Student: What is the target here, and where does the binder sit? These are the two sequences I have.
Target: MSSMIEPQLKYHVFSDKIMDTVVNFQVLKLKDSFYVWIGSSNKLGNVTVAMPTKFSSVPSGSVLLGPSDSHCLTIAQRLAKKTGRQVFVSGTVDYNQLMLPLIEKRIGQELQNFPEKFYDPS
Starting binder: QDSDEEQFTKFFVATLMKQLLEVFKKFLDEADDDDDLDEDEREMTKRVREAVQDVEEFLEEFEEEVEEEH

The two are predicted to dock like this:
């Protein structure tokens, strides 16, 4: 067996300093969906999923772990609407109300600049 | 320095994905016990099941690379 074999890791990491807090992001590209983790610690946090629906302009969503009013769910629904894909979002997004829009904007910028890190274009 | 950051990232990614799998599987067990799912809920369940397979393949390939040192 040779160590020359590269693993097929389909993940993308980035970070930003938002209002004096370093926020980390990890994206895992899945077959027909993607996963985004947001946090400042080693904790999975809340876990949510959103999926576009034929019957509503608001994507369907569910909280898989955590409180029903998780900000992760809002982020997942907005990303699903924007991309037309199922999106999983997890993390510790208990940041104050001023940070949440900045966090969402930063994810949107990354998606705009590097869409291939989130999904296959075709 | 860069090596330390790479090790932290790899450890953190693997740890998160294992925890995520546990959450997904609990959701699927609950969905399998519920006969009253609507069409959207059934589709979401199906896609979560597919995501479990994707994440398991990711972790398996990651761990196999580590074990194939020889």
């Amino acid at each position: 067996m040779s160590s020359m074999i590269e693993p097929q890791l389909k993940y993308h990491v980035f970070s930003d300093k938002i209002m004096d807090t370093v926020v980390n992001f990890q994206v895992l590209k899945l077959k027909d969906s993607f996963y985004v983790w947001i946090g400042s610690s080693n904790k999975l946090g809340n876990v949510t999923v959103a999926m576009p629906t034929k019957f509503s302009s608001v994507p369907s969503g569910s909280v898989l772990l955590g409180p029903s009013d998780s900000h992760c769910l809002t982020i997942a629904q907005r990303l699903a609407k924007k991309t037309g894909r199922q999106v999983f979002v997890s993390g510790t997004v208990d940041y104050n109300q001023l940070m949440l829009p900045l966090i969402e904007k930063r994810i949107g910028q990354e998606l705009q600049n590097f869409p291939e890190k989130f999904y296959d274009p075709s | 320095q860069d090596s330390d950051e790479e090790q932290f990232t790899k450890f953190f990614v693997a740890t998160l994905m294992k925890q995520l799998l546990e959450v997904f599987k609990k959701f699927l067990d609950e969905a399998d016990d519920d006969d009253d799912l609507d069409e959207d809920e059934r589709e979401m369940t199906k896609r979560v099941r597919e995501a479990v397979q994707d994440v398991e393949e990711f972790l398996e390939e990651f761990e196999e690379e580590v074990e194939e040192e020889h």

Tutor: The target is proteasome assembly chaperone 4 from Pteriomorphia, possibly one domain of it. Chaperones of this family help assemble the proteasome. The binder is a 70-residue minibinder with two helices that lie across the target's strands. Helix 1 faces a largely greasy surface that includes the target's Tyr35, Trp37, Val47, Leu64 and Phe88. Helix 2 runs from the target's Met51, past Phe88 and Leu30, to Leu9 and Tyr11. Everything we discuss is computed, not measured: a model predicts the structures, and the binding changes are scored from them.

Student: Consider Phe8 to Arg, Leu20 to Arg and Glu61 to Ile together. Do they raise, lower or preserve binding to the target?

Tutor: They lower it sharply, by prediction, so the template stays. Leu20 sits on the target's Tyr35 and Val47, while Phe8 and Glu61 have no steady contact. With the edits, the model finds no reliable placement for any of the three. A charged Arg20 against that greasy patch is a likely problem, but the edits aren't separated.

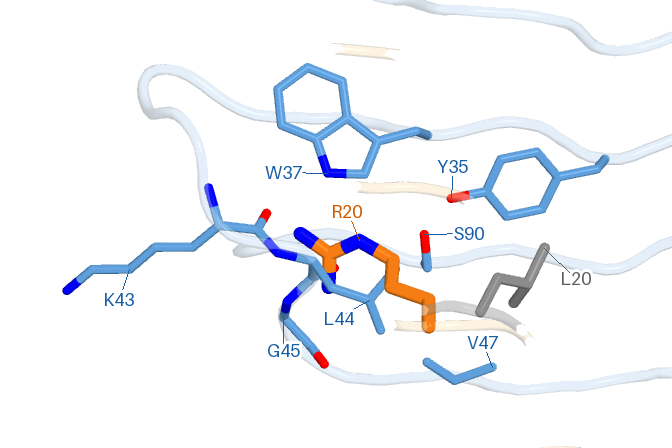
Close-up of Leu20 to Arg, laid onto the earlier design's pose, with the target's Tyr35, Trp37 and Val47 among the residues drawn. Throughout, dashed lines are the polar contacts of just the one model drawn; the discussion ignores those that don't recur across predictions.

Student: Do Phe27 to Leu and Glu65 to Asp reduce the binder's affinity for the target?

Tutor: Yes, they are predicted to reduce it, and the template stays. Leu27 still touches the target's Leu64. Asp65, one carbon shorter than Glu, gives up Pro7 and only grazes Gln8. Leu16, Val23 and Met44 each lose a contact too. Smaller side chains may cover less of the target, but the pair can't be split.

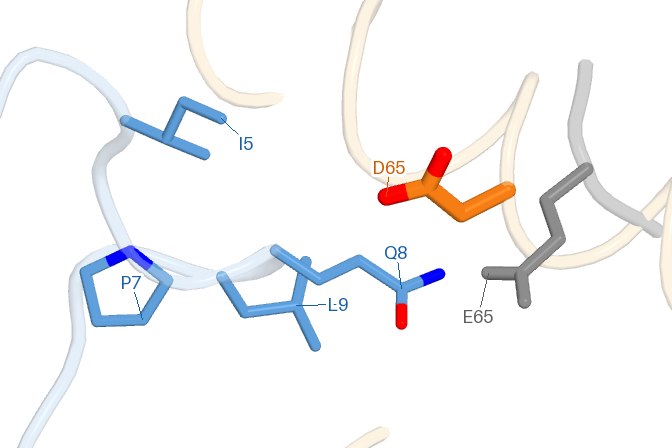
Close-up of Glu65 to Asp, with the target's Ile5, Pro7, Gln8 and Leu9.

Student: Are Phe24 to Tyr, Asp40 to Glu and Phe58 to Trp tolerated without loss of affinity?

Tutor: No, the model expects affinity to be lost, so the template is unchanged. Yet Tyr24 keeps the target's Leu64 and Phe88, Trp58 keeps Leu9, Tyr11 and Leu28, and Glu40 settles more firmly on Phe55. The only listed loss is Glu65's contact with Pro7. The contacts don't really explain this result.

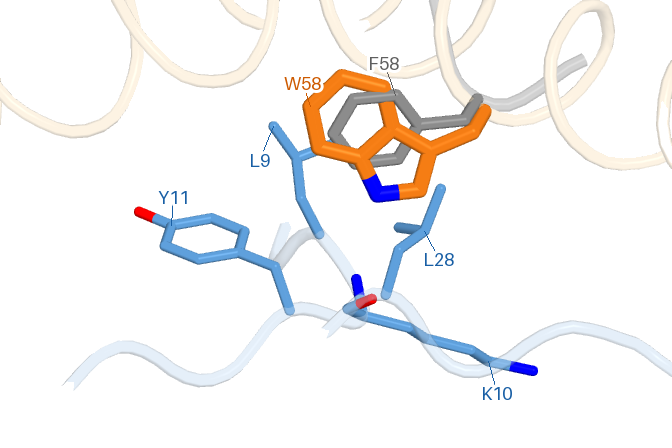
Close-up of Phe58 to Trp, with the target's Leu9, Lys10, Tyr11 and Leu28.

Student: Should Phe24 to Leu and Glu41 to Lys go into the affinity-maturation round?

Tutor: Yes; together they are predicted to boost binding, and this design becomes the template. Leu24 keeps the target's Phe88 but lets go of Leu64. Lys41, like Glu41, has no steady contact. Glu39 gains Phe55, while Leu20 loses Val47 and Glu65 loses Pro7. That is no richer a set of contacts, so the gain is unexplained.

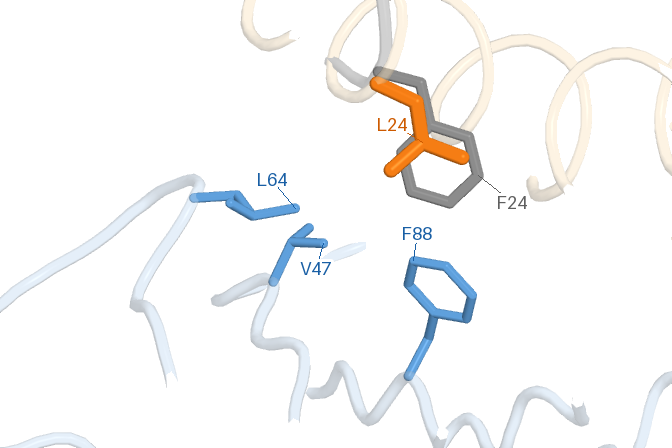
Close-up of Phe24 to Leu, with the target's Val47, Leu64 and Phe88.

Student: Claim: the variant with Leu16 to Ile and Leu20 to Phe is a better binder than the template. Agree or disagree?

Tutor: Disagree; it is predicted to be about equal, so the template stays. Ile16 keeps the target's Trp37 and Leu44 and adds Tyr35 and Asn42. Phe20 keeps Tyr35 and adds Val47 and Phe88. All of these side chains are nonpolar, which probably explains why the swaps are accepted, though the extra contacts bring no predicted gain.

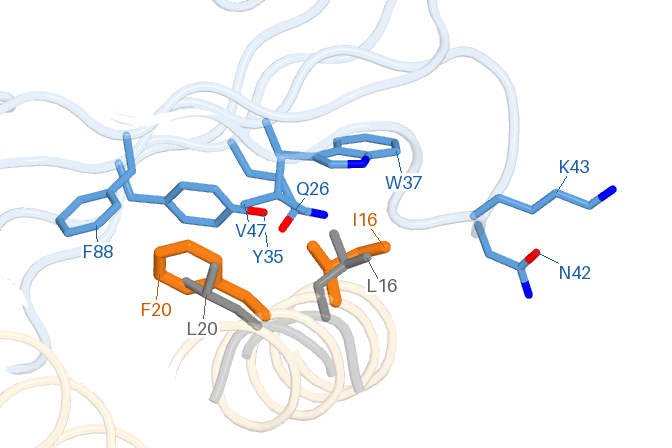
Close-up of Leu16 to Ile and Leu20 to Phe, with the target's Tyr35, Trp37, Val47 and Phe88 among the residues drawn.

Student: Can I order Leu24 to Tyr with Phe58 to Tyr without worrying about losing binding?

Tutor: No, binding is predicted to drop a long way; the template stays. Tyr24 holds the target's Phe88 and regains Leu64. Tyr58 gives up Tyr11 and Leu28 for packing on Leu9 and Lys10, plus hydrogen bonds to the backbone of Lys10 and Tyr11. The new hydrogen bonds may not repay the lost greasy packing, though either edit could be to blame.

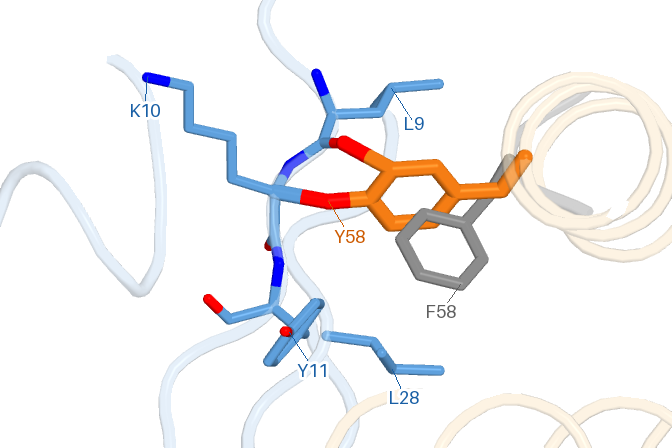
Close-up of Phe58 to Tyr, with the target's Leu9, Lys10, Tyr11 and Leu28.

Student: Consider Phe27 to Ile and Glu43 to Leu. Do they raise, lower or preserve binding?

Tutor: They lower it greatly in the predictions, and the template stays. Ile27 still meets the target's Leu64, and Leu43 still meets Met51. Around them, Val23 loses Leu64, Leu24 loses Phe88 and Glu39 loses Phe55. Ile is smaller than Phe and may fill the space near Leu64 less well, but Leu43 could share the blame.

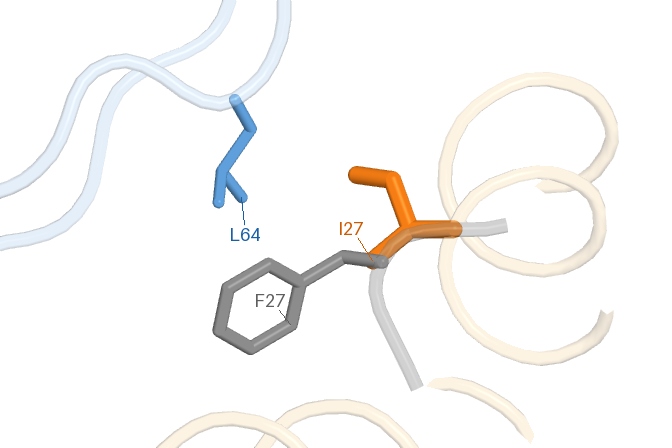
Close-up of Phe27 to Ile, with the target's Leu64.

Student: Do Val23 to Thr, Glu43 to Pro and Asp54 to Asn reduce affinity for the target?

Tutor: Yes, by a large margin in the model, so the template holds. Val23 packs on the target's Val47, Leu64 and Leu65; Glu43 packs on Met51; Asp54 pairs its charge with Lys31 and hydrogen-bonds to that residue's backbone. None of the replacements gets a trustworthy position. Thr is more polar than Val, a probable mismatch for that greasy pocket, but three edits are tangled here.

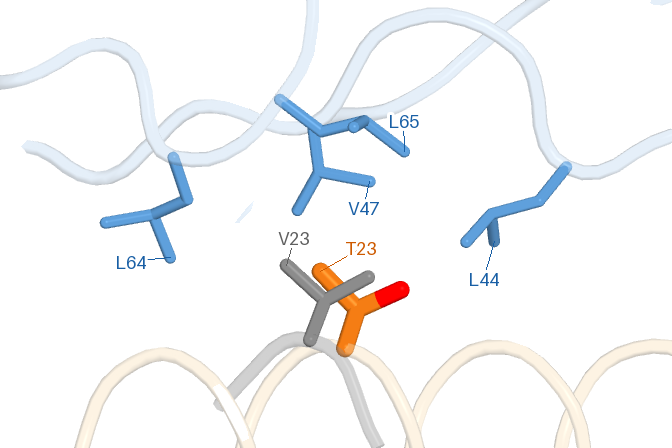
Close-up of Val23 to Thr, with the target's Leu44, Val47, Leu64 and Leu65.

Student: Are Arg47 to Thr and Ala51 to Val tolerated without loss of affinity?

Tutor: No, a large loss is predicted, and the template stays. Arg47 packs on the target's Gln86 and hydrogen-bonds to it through its own backbone; Thr47 still does both jobs, packing and hydrogen bonding. Val51 keeps Phe88 and adds Leu30. Elsewhere, Asp40 loses its hydrogen bond to Thr53 and Asp54 loses Leu30. Val's extra bulk may disturb the fit, but that is only an inference.

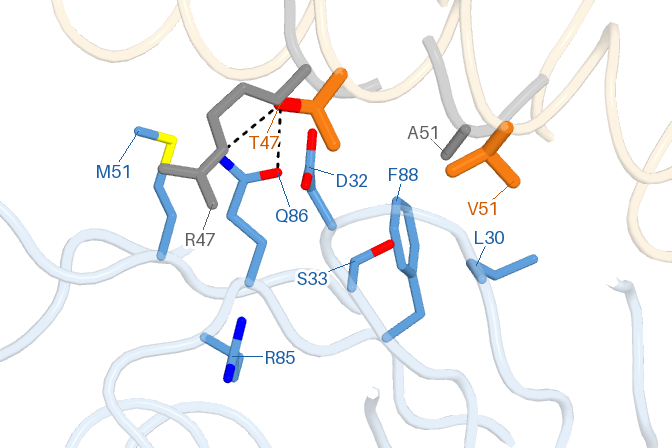
Close-up of Arg47 to Thr and Ala51 to Val, with the target's Leu30, Met51, Gln86 and Phe88 among the residues drawn.

Student: Should Val48 to Leu and Ala51 to Val go into the affinity-maturation round?

Tutor: No; they seem to undermine binding badly, by prediction, so the template stays. Leu48 and Val51 both still pack on the target's Phe88. The damage shows nearby: Asp54 loses Leu30 and its hydrogen bond to Lys31's backbone, and Phe58 loses Tyr11. Both edits add bulk, which may push helix 2 out of its best fit.

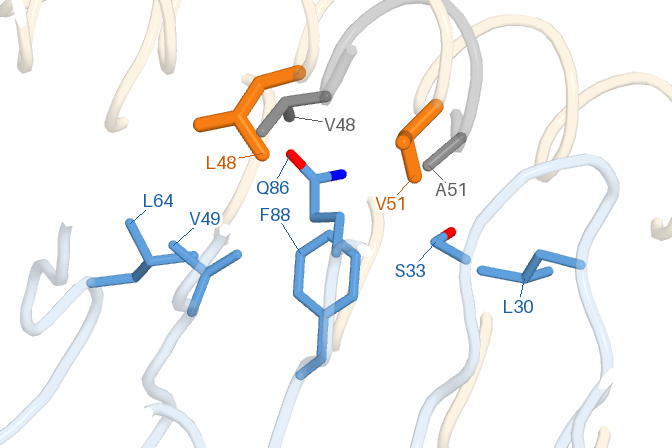
Close-up of Ala51 to Val and Val48 to Leu, with the target's Leu30, Leu64, Gln86 and Phe88 among the residues drawn.

Student: Claim: the variant with Met17 to Ala and Phe58 to Ile is a better binder than the template. Agree or disagree?

Tutor: Agree, it is predicted to bind better, and it becomes the template. Met17 packs on the target's Leu28 and Tyr35; Ala17 only just reaches Leu28. Phe58 covers Leu9, Tyr11 and Leu28, whereas Ile58 packs on Lys10. Glu39 gains a salt bridge with the target's Lys54, and the binder's Lys10 gains Tyr11. Opposite charges attract, which may help, but the contacts don't fully account for the gain.

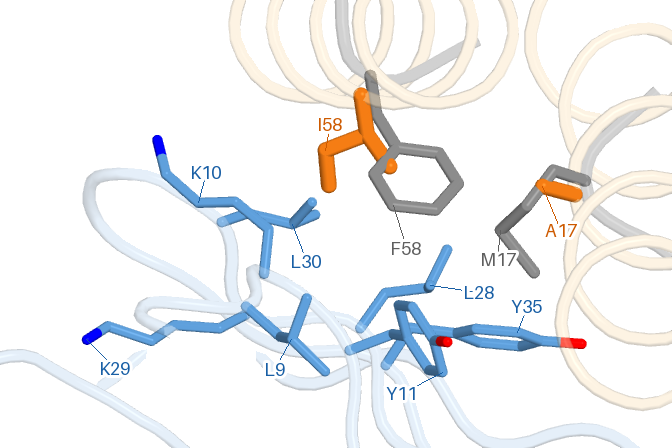
Close-up of Phe58 to Ile and Met17 to Ala, with the target's Leu9, Lys10, Tyr11, Leu28 and Tyr35 among the residues drawn.

Student: Can I order Phe27 to Met, Asp54 to Asn and Glu61 to Pro without worrying about losing binding?

Tutor: No, binding is expected to drop, and the template stays. Met27 keeps the target's Leu64. Asn54 keeps Leu30 but loses Lys31, including the hydrogen bond to its backbone. Pro61 drops a marginal touch on Lys10, and Glu39 loses Lys54 and Phe55. Losing the hold on Lys31 is a plausible cost, not an isolated one.

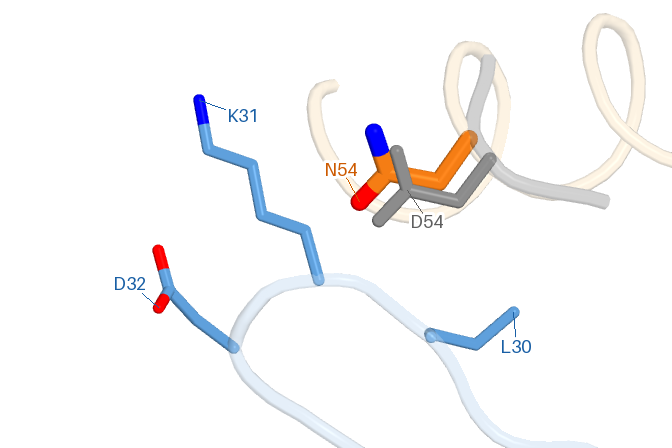
Close-up of Asp54 to Asn, with the target's Leu30, Lys31 and Asp32.

Student: Consider Phe12 to Ser, Phe27 to Tyr and Phe62 to Leu. Do they raise, lower or preserve binding?

Tutor: They preserve it, as far as the model can tell, and the template stays. Phe12 packs on the target's Trp37 and Asn42; Ser12 instead hydrogen-bonds to Gln26 and Asn42. Tyr27 keeps Leu64, and Leu62 keeps Tyr11. Small, polar Ser probably suits those polar neighbors well enough to offset the lost packing.

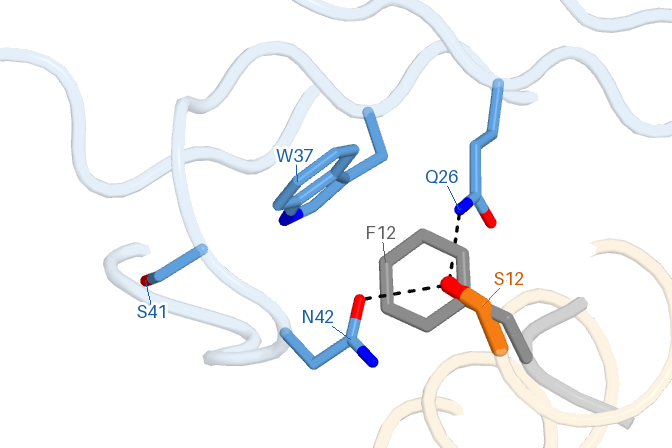
Close-up of Phe12 to Ser, with the target's Gln26, Trp37, Ser41 and Asn42.

Student: Do Glu43 to Pro and Glu65 to Ser reduce the binder's affinity?

Tutor: Yes, a reduction is predicted, so the template stays. Pro43 still packs on the target's Met51, and position 65 has no steady contact before or after. But Glu39 loses its salt bridge with Lys54 and its contact with Phe55, and Asp40 loses its hydrogen bond to Thr53. Those missing polar links may be part of the cost.

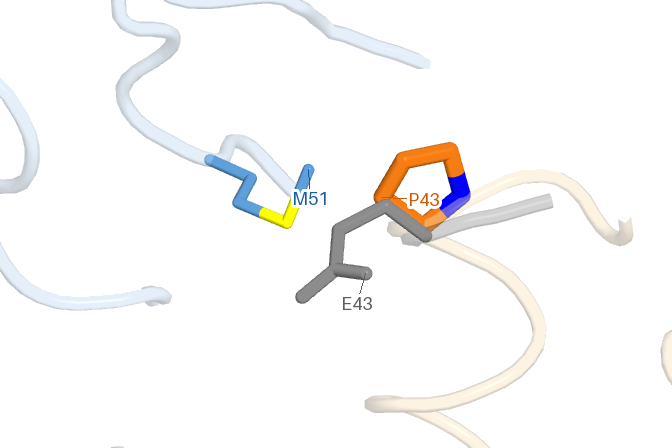
Close-up of Glu43 to Pro, with the target's Met51.

Student: Are Leu16 to Gln and Met44 to Arg tolerated without loss of affinity?

Tutor: No, a large loss is predicted; the template stays. Gln16 keeps the target's Trp37 but drops Leu44. Met44 packs on Val49, Met51, Ser60 and Gly61; Arg44 keeps Val49, adds Ser62 and hydrogen-bonds to Ser60, but loses Met51 and Gly61. Both edits put polar groups where greasy ones sat, a likely though unseparated cause.

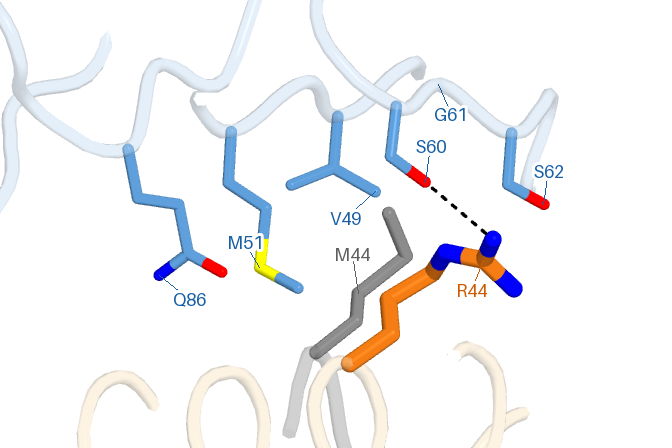
Close-up of Met44 to Arg, with the target's Val49, Met51, Ser60 and Gly61 among the residues drawn.

Student: Should Val23 to Ala and Phe62 to Leu go into the affinity-maturation round?

Tutor: No; they are predicted to weaken binding, and the template stays. Val23 packs on the target's Val47, Leu64 and Leu65, while the smaller Ala23 makes only faint contact there. Leu62 keeps Tyr11. Since Leu62 also appears in a set that held steady, Ala23 is the likelier culprit, though not a proven one.

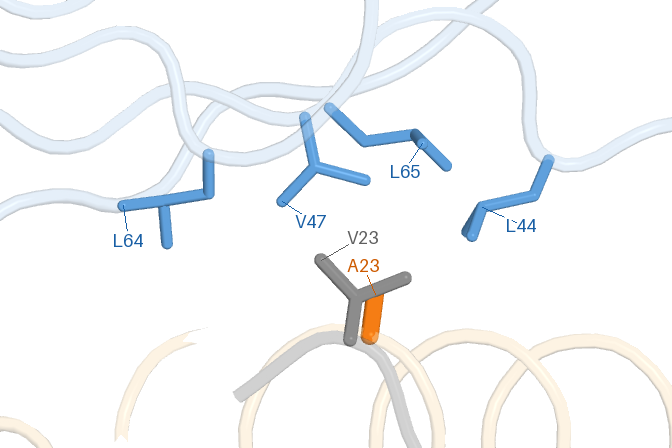
Close-up of Val23 to Ala, with the target's Leu44, Val47, Leu64 and Leu65.

Student: Claim: the variant with Phe12 to Ser, Leu16 to Ile and Glu64 to Ala is a better binder than the template. Agree or disagree?

Tutor: Disagree; the prediction is about equal, so the template stays. Ser12 again swaps packing for hydrogen bonds to the target's Gln26 and Asn42. Ile16 keeps Trp37 and Leu44 and adds Tyr35, Asn42 and Lys43. Position 64 has no steady contact either way. Ile is as greasy as Leu, which probably makes it an easy substitute.

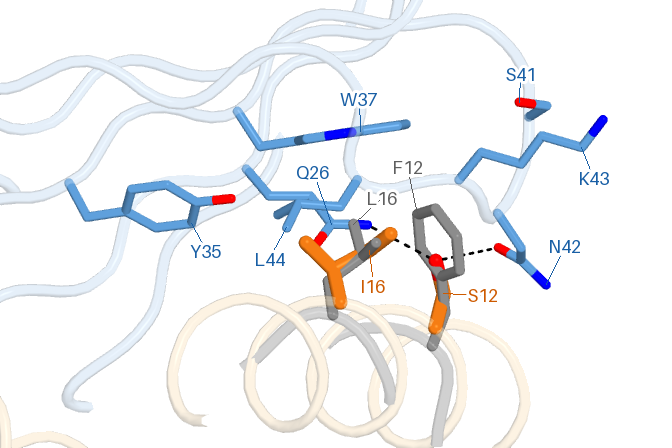
Close-up of Leu16 to Ile and Phe12 to Ser, with the target's Gln26, Trp37, Asn42 and Leu44 among the residues drawn.

Student: Can I order Leu20 to Phe, Val48 to Thr and Asp54 to Ser without worrying about losing binding?

Tutor: Yes, binding is predicted to improve, and this design becomes the template. Leu20 packs only on the target's Tyr35; Phe20 also reaches Leu30, Val47 and Phe88. Thr48 keeps Phe88 and adds a hydrogen bond to Gln86. Ser54 loses Leu30 but keeps Lys31, including the hydrogen bond to its backbone. Phe20's larger greasy surface may help, but the three share the credit.

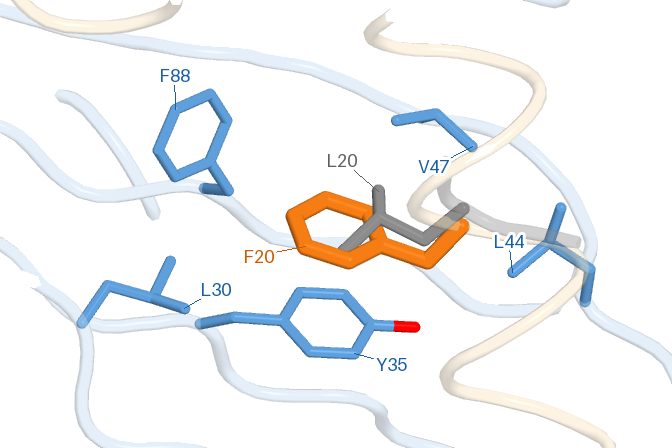
Close-up of Leu20 to Phe, with the target's Leu30, Tyr35, Leu44, Val47 and Phe88.

Student: Consider Leu16 to Ile and Phe62 to Leu. Do they raise, lower or preserve binding?

Tutor: They preserve it, by prediction, and the template stays. Ile16 keeps the target's Trp37 and Leu44 and adds Gln26, Asn42 and Lys43. Leu62 keeps Tyr11 but loses Leu9. The swaps stay nonpolar, which probably explains the small effect.

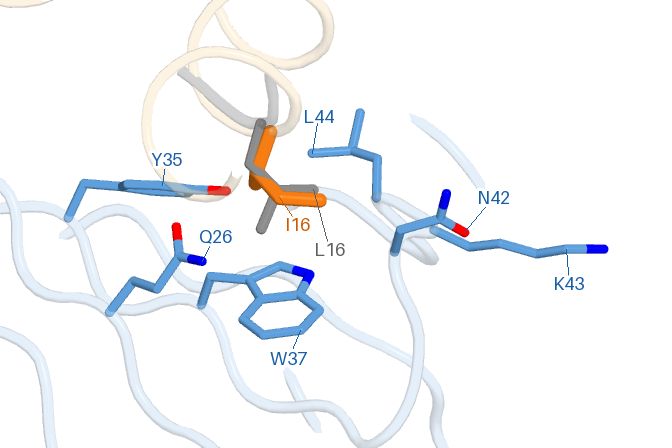
Close-up of Leu16 to Ile, with the target's Gln26, Tyr35, Trp37, Asn42, Lys43 and Leu44.

Student: So which design ends up best?

Tutor: The one with Leu20 to Phe, Val48 to Thr and Asp54 to Ser, built on the earlier Phe24 to Leu, Glu41 to Lys, Met17 to Ala and Phe58 to Ile. It is predicted to bind far better than the start.
Final binder: QDSDEEQFTKFFVATLAKQFLEVLKKFLDEADDDDDLDEDKREMTKRTREAVQSVEEILEEFEEEVEEEH

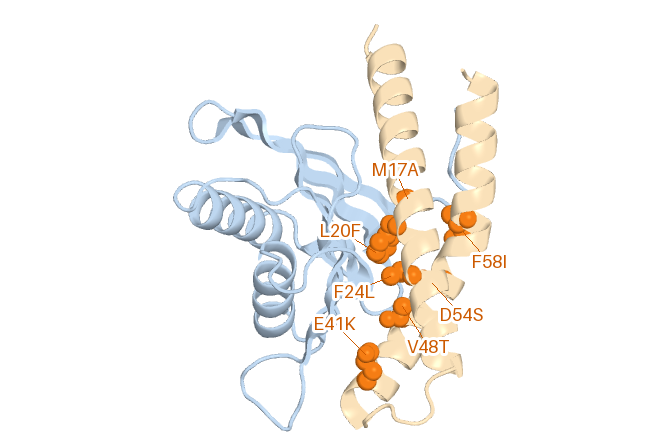
The whole final complex, target pale blue and binder pale orange, with side chains that differ from the start as orange spheres.

Student: What does this target want from a binder?

Tutor: The predictions favor a greasy helix 1. Position 16 takes Leu or Ile, position 20 Leu or Phe, and position 23 seems to need Val. Position 24 favors Leu; Tyr appears there only in losing sets. Position 27 favors a large aromatic: Phe or Tyr holds up, while Leu, Ile and Met all sit in losing sets. Position 12 accepts Phe or Ser.

On helix 2, keep Met44 against the target's Val49 and Met51, and small Ala51 near Phe88. Thr48 and Ser54 look favorable, with Ser54 holding Lys31's backbone. Ile58 looks better than the aromatics tried there, and position 62 accepts Phe or Leu.

Avoid charge or added polarity in the greasy center, extra bulk at 51, and changes to Glu43, which only ever appear in losing sets. Most edits came in groups, so treat these as leanings, not rules.